Shaping a nanobody against a bacterial ArsR-type domain

The target is a bacterial protein containing a helix-turn-helix domain of the ArsR type, a fold common among DNA-binding regulators. The binder is a nanobody of 121 residues.

Target sequence: MRRIVLEERARILRALGTGSRMQILEILKAGPLEVGALAQQIDISQSAVSQHLKVLKELNLVSDRRRSYFIYYSLNPQEFARLEEMMMAVCRISSERSLRRVRRERLSALRDQLKAELERVQQALSMLKEEEEA

Starting nanobody: QVQLQESGGGLVQPGGSLRLSCAASGRTSSIYAMSWFRQAPGKEREFVAVAYWRPNITFYADSVQGRFTVSRDDAKNTVYLQMNSLKPEDTAVYYCAIVEFDDGGNFYDYWGQGTQVTVSS

The predicted pose of the binder on its target:
Amino acid sequence: MRRIVLEERARILRALGTGSRMQILEILKAGPLEVGALAQQIDISQSAVSQHLKVLKELNLVSDRRRSYFIYYSLNPQEFARLEEMMMAVCRISSERSLRRVRRERLSALRDQLKAELERVQQALSMLKEEEEA
Amino acid sequence: QVQLQESGGGLVQPGGSLRLSCAASGRTSSIYAMSWFRQAPGKEREFVAVAYWRPNITFYADSVQGRFTVSRDDAKNTVYLQMNSLKPEDTAVYYCAIVEFDDGGNFYDYWGQGTQVTVSS
């Protein structure tokens, strides 16, 4: 299960590693657009835009809707929320580890302190025992 | 709803210019795009130009690229089509259309009545 999740993350990131696909996604953040308008904005052919959109649609990052004269493409907000969670998981490493290290160090110091206090109490009880036998 | 009022059509000589206007009234806070289409006698309606609000861009049909310019006046909720270097093949009824996009992801189309443009010597 963990390996399958990591492989899926890698597949999505590889697909996003194309400048033109990132540009398409960036433009679509402002709202839906048809292929012609996207091609004009990015300065690539309509056929190239269509191929990129096909990849993005297969990843469920965009969806299409036929409306009036055009087919409009839009971002899938649920999938982008999942992508955001994925990216946070990928990047979240050092501050959590550092905090756990500090907590472990503090607990170790407390343990040592409590051990020393226990020894002092045990010694005091032993001395009281000697006084009663005496 | 949205109501569209087109104006500016007429008769012009080849090489001349016209400027069409389309004023939108009513509930216009969710306008997504305003566009121009045209229909010549015996032909299907064809796309001419569109102005998108988000992103703020314009897009033109190949047949009019470089000759026609779409612009907008947000204060008046009006889109304009400046038509330069007009040719007889530009003769058509020109229609304004608005696309609205609501929060639920639904698109709504509204069409004007059309204005006649005739390019003839």

The target site spans helical positions such as Ala30, Ala37 and Gln40, a loop from Gly31 to Glu34, and strands with their connecting turn from Arg65 to Tyr72. Numbering runs sequentially along each chain, not by an antibody scheme. All structures and binding effects here are computed, and none is measured.

Each candidate is compared with the baseline, the best design so far. Changes are always in the nanobody, and the residues it contacts are the target's. The first baseline is the starting nanobody, which has no reliable modelled position on the target.

Consider Tyr52 to Arg and Ile57 to Tyr in CDR2, with Tyr108 to Asn in CDR3, none of which has a known contact. Does this raise, lower or preserve binding? The prediction is that it lowers it. This candidate also finds no reliable position, so contacts cannot explain the drop, and the changes are dropped.

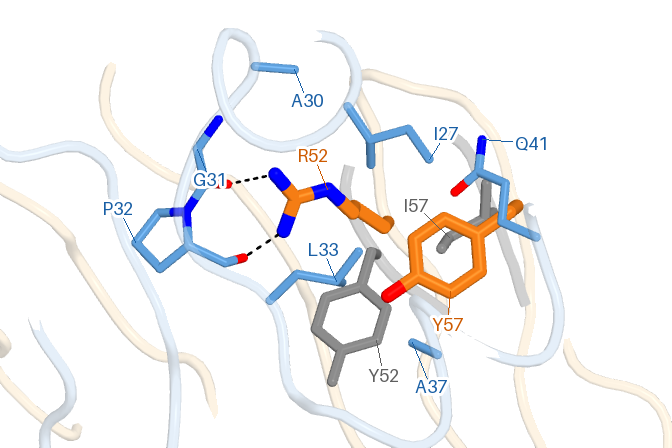
Tyr52 to Arg and Ile57 to Tyr near target Leu33, Ala37 and Gln41, with old side chains gray, new ones orange and target residues blue. The close-ups each come from a single predicted structure, whose polar contacts are dashed; the text goes by what most predictions agree on, which may be fewer bonds.

Is Pro55 to Met, at another CDR2 position with no known contact, tolerated without loss of affinity? Yes, and predicted affinity improves greatly. The nanobody now docks, with Met55 lying against target Ala30, Gly31 and Leu33. A flexible, nonpolar side chain probably suits this patch, and removing proline may also free the loop's backbone. This candidate becomes the baseline.

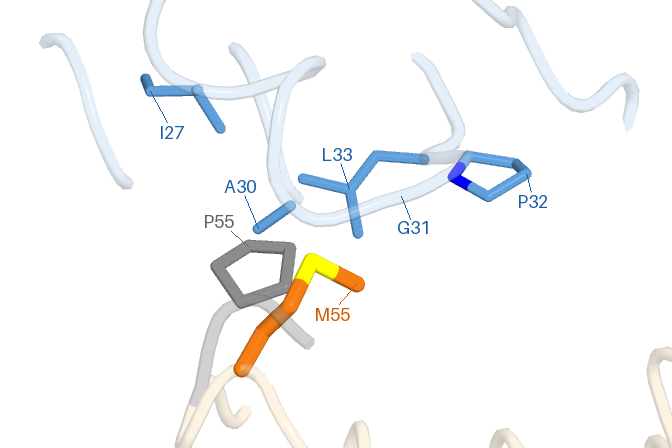
Pro55 to Met beside target Ala30, Gly31 and Leu33.

Asp109 in CDR3 forms a salt bridge with target Arg67, rests against Ser68 and hydrogen bonds to its backbone. Compare the Asp109 to Glu candidate with the baseline: which binds more tightly? Neither, as the predictions are about equal. Glu109 gives up the salt bridge but hydrogen bonds to Ser68, suggesting that the bridge is dispensable. The baseline stays.

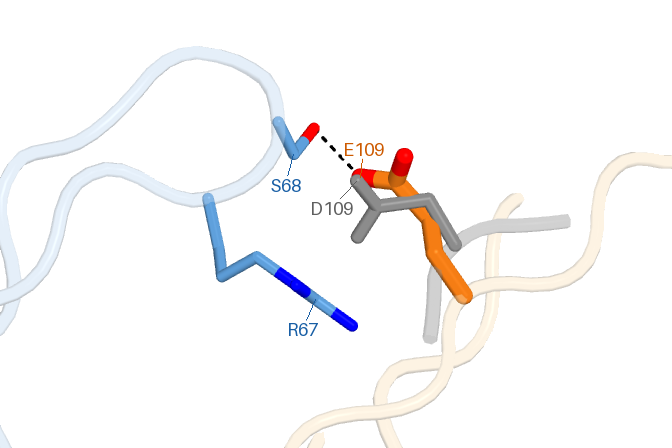
Asp109 to Glu beside target Arg67 and Ser68.

Consider Thr58 to Asn, Phe59 to Asp and Asp109 to Gln. The backbone of Thr58 hydrogen bonds to target Gln40, Phe59 covers Glu34, Gly36, Ala37 and Gln40, and Asp109 pairs with Arg67. What happens to binding? It is predicted to fall sharply, with no reliable docking, so the baseline stays. Replacing a broad ring with a negative charge near Glu34 is a plausible cause, though the other changes may contribute.

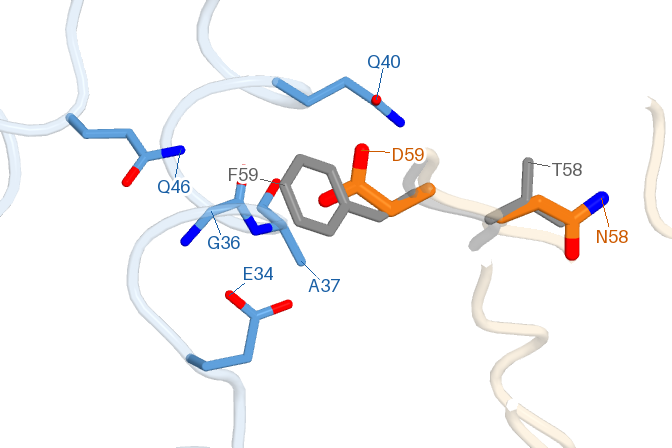
Phe59 to Asp and Thr58 to Asn, overlaid on the baseline's pose near target Glu34, Ala37 and Gln40.

Are Ile57 to Pro, Phe59 to Trp, Asn106 to Phe and Phe107 to Tyr tolerated together? Ile57 touches target Gln41, Phe59 covers the Gly36 patch, and Asn106 grazes Arg65. Phe107 meets Pro32, Arg65, Arg67 and Tyr72, with a backbone hydrogen bond to Arg67. No, much predicted affinity is lost, and the set is rejected. Docking becomes uncertain, perhaps because proline distorts CDR2 or the larger rings crowd the interface.

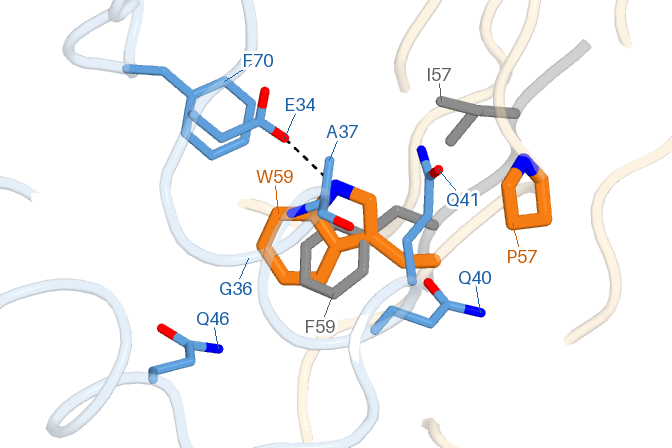
Phe59 to Trp and Ile57 to Pro near target Gly36, Gln40 and Gln41.

Take Met55 to Pro, Phe107 to Leu and Asp109 to Glu, at positions facing the target's Ala30 patch, Pro32 and strands, and Arg67 and Ser68, respectively. Which binds more tightly, candidate or baseline? The baseline is predicted to, and it stays. Pro55 reaches only Leu33, Leu107 loses Pro32, and Glu109 contacts Arg67 and Ser68 without a salt bridge. Since Glu109 alone is neutral, reduced nonpolar contact at the other positions is the likelier cause.

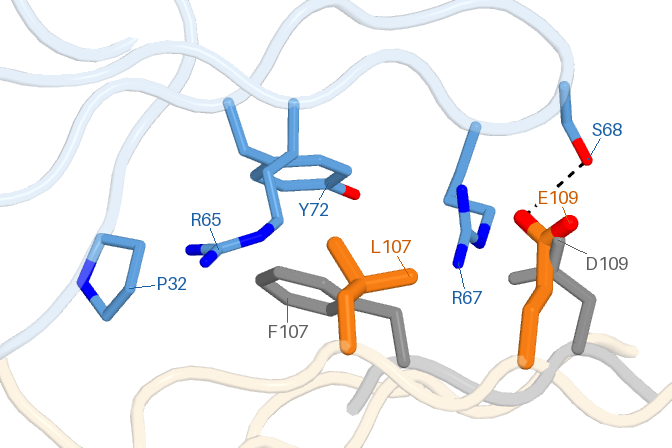
Phe107 to Leu and Asp109 to Glu near target Pro32, Arg67, Ser68 and Tyr72.

Consider Phe59 to Tyr, on the ring that covers target Glu34, Gly36, Ala37 and Gln40. Does it raise, lower or preserve binding? It preserves predicted binding, and the baseline stays. Tyr59 covers the same surface and adds a hydrogen bond to Gln46. An exposed bond like this may gain little over bonding to water.

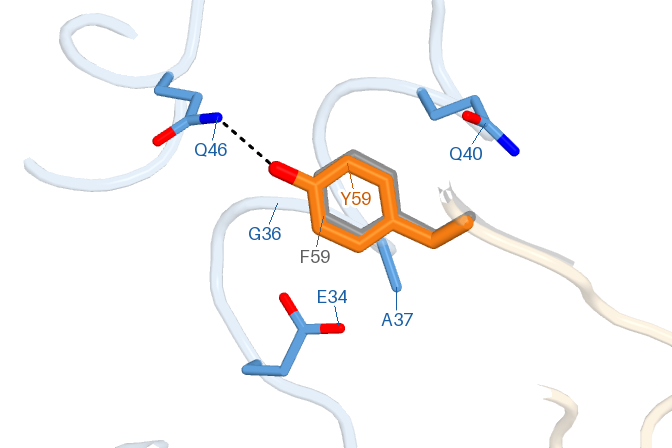
Phe59 to Tyr beside target Glu34, Gln40 and Gln46.

Can the nanobody tolerate Arg54 to Lys, Met55 to Pro and Gly105 to Asn? Arg54 has no lasting contact, Met55 lies on the target's Ala30 patch, and the Gly105 backbone hydrogen bonds to Arg65. No, predicted affinity falls a long way, and these changes are discarded. The candidate has no settled position. Undoing the helpful methionine probably matters, but another Pro55 candidate still docks, so the accompanying changes may matter too.

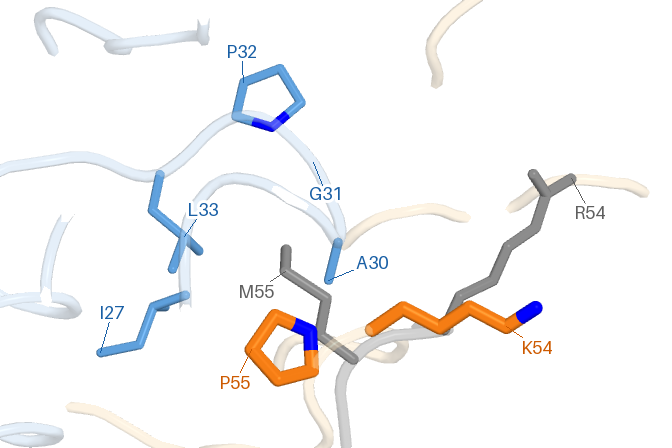
Met55 to Pro and Arg54 to Lys near target Ala30, Gly31 and Leu33.

Now take Tyr32 to His, Phe101 to Leu, Phe107 to Met and Asp109 to Glu. Nanobody Tyr32, in CDR1, touches target Gly31 and Pro32 and hydrogen bonds to the Pro32 backbone. Phe101 and Phe107 also meet Pro32, Phe107 reaches the strands, and Asp109 pairs with Arg67. Is the candidate or the baseline tighter? The candidate is predicted to be, and it becomes the baseline. His32 and Leu101 keep their predecessors' contacts, Met107 loses only Arg65, Glu109 hydrogen bonds to Ser68, and nanobody Tyr52 gains Ala37. Slimmer side chains may fit better around Pro32, but no single change can be credited.

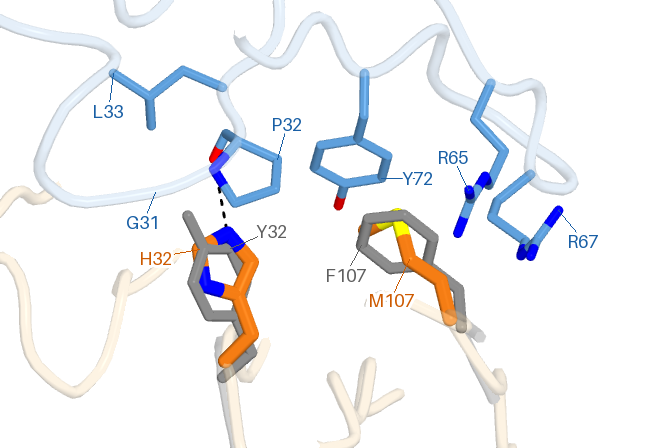
Phe107 to Met and Tyr32 to His near target Pro32, Arg67 and Tyr72.

Consider Met55 to Arg, Leu101 to Trp and Met107 to Leu. Met55 covers target Ala30, Gly31 and Leu33, Leu101 touches Pro32, and Met107 spans Pro32, Arg67 and Tyr72. Which way does binding move? Downward in the prediction, so the baseline stays. Arg55 loses Gly31 while Trp101 gains it, and nanobody Tyr52 leaves Tyr72. Leu107 touches Arg65 and Tyr72 but again misses Pro32, hinting that this branched side chain cannot span loop and strands.

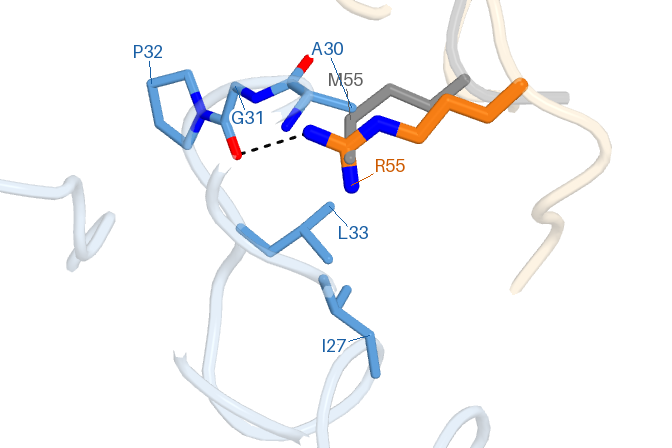
Met55 to Arg beside target Ala30, Gly31 and Leu33.

Are Val50 to His, Tyr52 to Leu, Phe59 to Lys and Glu109 to His tolerated? Val50 grazes target Glu34, while Tyr52 hydrogen bonds to it and contacts Leu33, Ala37 and Tyr72. Phe59 covers the Gly36 patch, and Glu109 bonds to Ser68. No, the predicted loss is large, and none is kept. The nanobody no longer docks reliably, plausibly because both rings flanking Glu34 are gone.

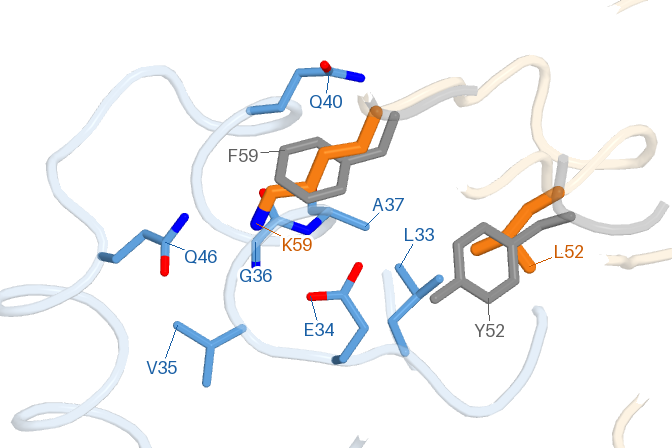
Phe59 to Lys and Tyr52 to Leu, overlaid on the baseline's pose near target Leu33, Glu34 and Ala37.

Compare the baseline with a candidate carrying Ala33 to Ile, Phe59 to Met and Glu109 to Thr. Nanobody Ala33 has no steady partner, Phe59 extends from target Glu34 to Gln40, and Glu109 bonds to Ser68. Which binds more tightly? The baseline, by a wide predicted margin, so it stays. Ile33 reaches Tyr72, but Met59 loses Gln40, Thr109 only brushes Arg67 and Ser68, and nanobody Tyr52 loses its hydrogen bond to Glu34. The new nonpolar contact apparently cannot repay these losses.

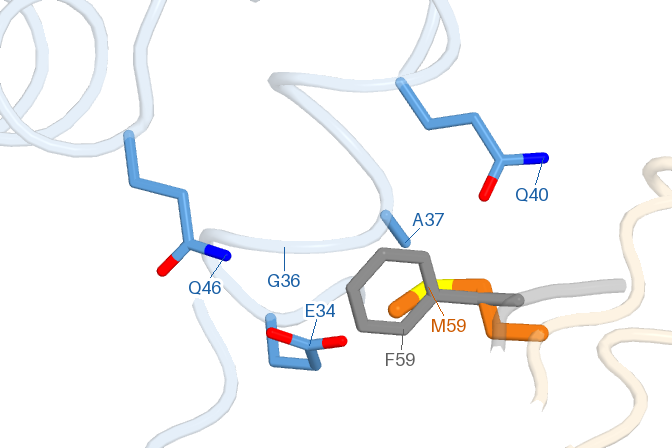
Phe59 to Met beside target Glu34, Ala37 and Gln40.

Consider Trp53 to Leu, Phe59 to Tyr and Val99 to Leu. Trp53 has no lasting contact, Phe59 covers the target's Gly36 patch, and Val99 in CDR3 touches Tyr72. Is binding raised, lowered or preserved? It is predicted to rise, making this the baseline. Leu99 reaches Arg67 as well as Tyr72, Tyr59 bonds to Gln46, Leu53 stays clear of the target, and nanobody Tyr52 loses Ala37. Tyr59 alone was neutral earlier, so the longer reach of Leu99 is an attractive but untested explanation.

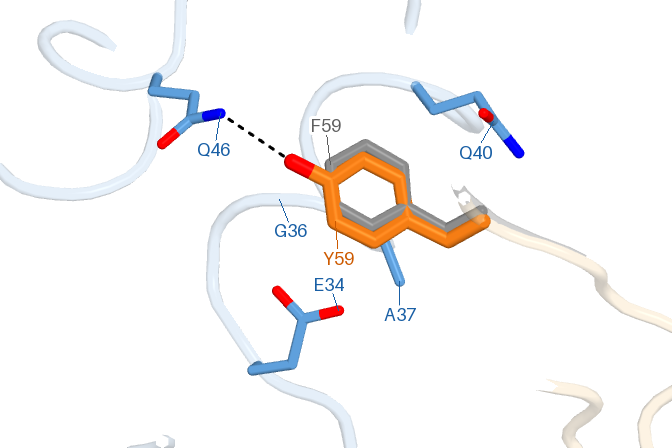
Phe59 to Tyr near target Gly36, Gln40 and Gln46.

Gly105 has no steady target contact in this baseline. Is Gly105 to Ala tolerated without loss of affinity? Yes, with predicted affinity about unchanged. Ala105 just grazes target Arg65, so the methyl group seems to have room but little to do. The baseline keeps glycine.

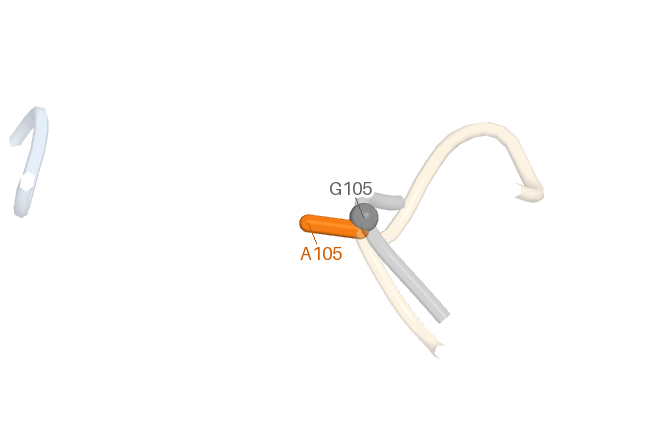
Gly105 to Ala in the nanobody.

Take Met55 to Arg, Tyr59 to Phe, Leu99 to Val and Glu109 to Asp. The old residues contact, in turn, the target's Ala30 patch, the Gly36 patch and Gln46, Arg67 and Tyr72, and Ser68. Which design binds more tightly? The baseline is predicted to be far tighter, and it stays. Arg55 hydrogen bonds to the backbones of Ile27 and Gly31, Asp109 still bonds to Ser68, and nanobody Tyr52 regains Ala37. However, Phe59 loses Gln46 and Val99 loses Arg67. A charge on the nonpolar patch and a shorter residue 99 may outweigh the new bonds.

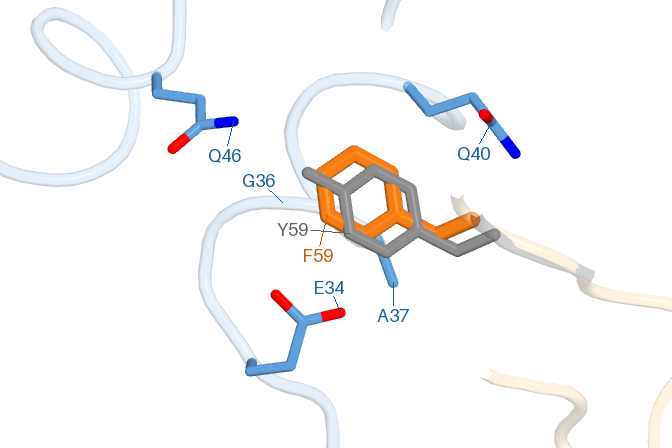
Tyr59 to Phe near target Glu34, Gln40 and Gln46.

Consider Tyr52 to Arg alone. The tyrosine lies against target Leu33 and Tyr72 and hydrogen bonds to Glu34. Does the change raise, lower or preserve binding? It lowers predicted binding steeply and is rejected. Although arginine could in principle pair with Glu34, the candidate finds no reliable position. The ring's shape and packing probably matter more than a complementary charge.

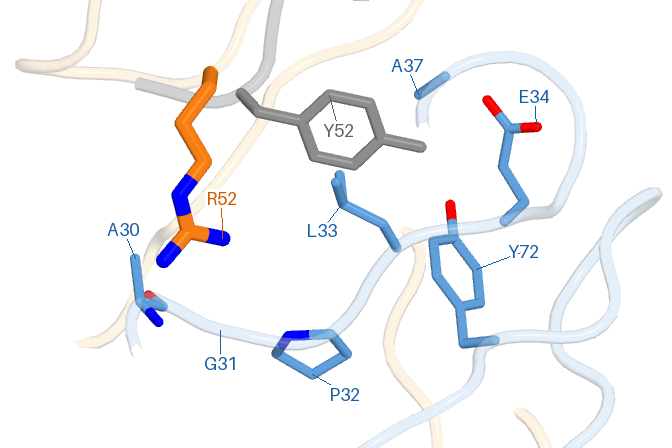
Tyr52 to Arg, overlaid on the baseline's pose near target Leu33, Glu34 and Tyr72.

Tyr59 covers the target's Gly36 patch and hydrogen bonds to Gln46. Is Tyr59 to Phe tolerated on its own? Yes, predicted affinity is much the same, and the baseline keeps tyrosine. Phe59 loses Gln46 and Gln40 but retains Glu34, Gly36 and Ala37. The ring appears to do the work, with the hydroxyl optional.

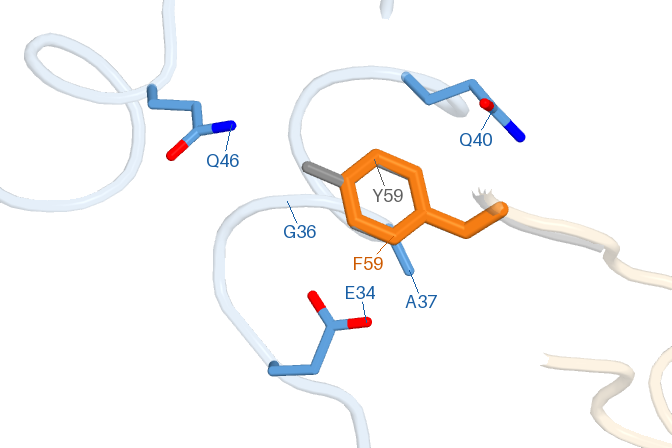
Tyr59 to Phe beside target Gly36, Ala37 and Gln46.

Compare the baseline with Ile57 to Leu, Tyr59 to Glu, Leu99 to Tyr and Leu101 to Asp. Ile57 touches target Gln41, Tyr59 covers the Gly36 patch, Leu99 meets Arg67 and Tyr72, and Leu101 meets Pro32. Which binds more tightly? The baseline wins by a large predicted margin and stays. The candidate cannot be placed reliably, perhaps because acids sit poorly beside Glu34 and against nonpolar Pro32.

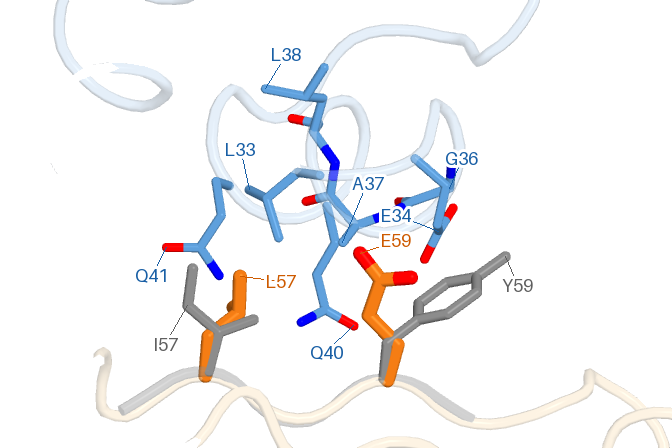
Tyr59 to Glu and Ile57 to Leu, overlaid on the baseline's pose near target Glu34, Gln40 and Gln41.

The best design overall carries His32, Leu53, Met55, Tyr59, Leu99, Leu101, Met107 and Glu109. It is predicted to bind far better than the start, with moderate confidence in the modelled interface.

Final nanobody: QVQLQESGGGLVQPGGSLRLSCAASGRTSSIHAMSWFRQAPGKEREFVAVAYLRMNITYYADSVQGRFTVSRDDAKNTVYLQMNSLKPEDTAVYYCAILELDDGGNMYEYWGQGTQVTVSS

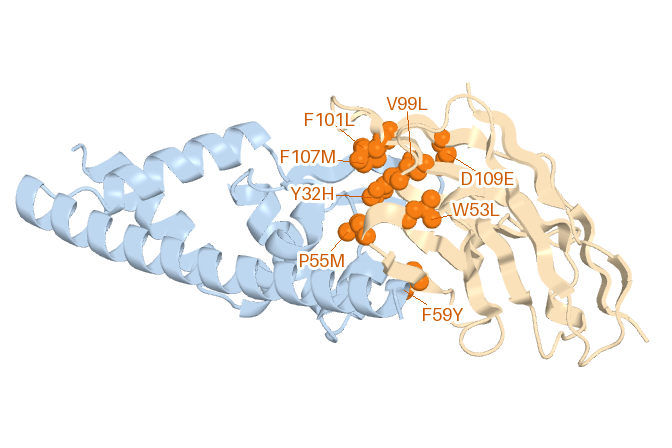
The whole final complex, with the target pale blue, the nanobody pale orange and side chains that differ from the start as orange spheres.

For this target, the predictions favor nonpolar and aromatic coverage of the loop from Gly31 to Glu34 and its neighbors. The clearest preferences are in CDR2: methionine at nanobody position 55 over target Ala30, Gly31 and Leu33, and tyrosine at 52, against Leu33 and Tyr72 and bonded to Glu34. Position 59 takes phenylalanine or tyrosine equally well over Gly36 and Ala37.

With support only from combined changes, the predictions also favor His32, Leu101 and Met107 around target Pro32, and Leu99 against Arg67 and Tyr72. Either acid serves at 109, beside Ser68. Ile57 and the Thr58 backbone hold target Gln41 and Gln40. Framework residues Phe37, Arg45 and Trp111 meet target Tyr69, and Phe47 meets Phe70, though these framework positions are never varied.

The predictions argue against arginine at 52 and, less directly, proline or arginine at 55, a charge at 59 and leucine at 107. They favor preserving close packing over adding hydrogen bonds or charge pairs.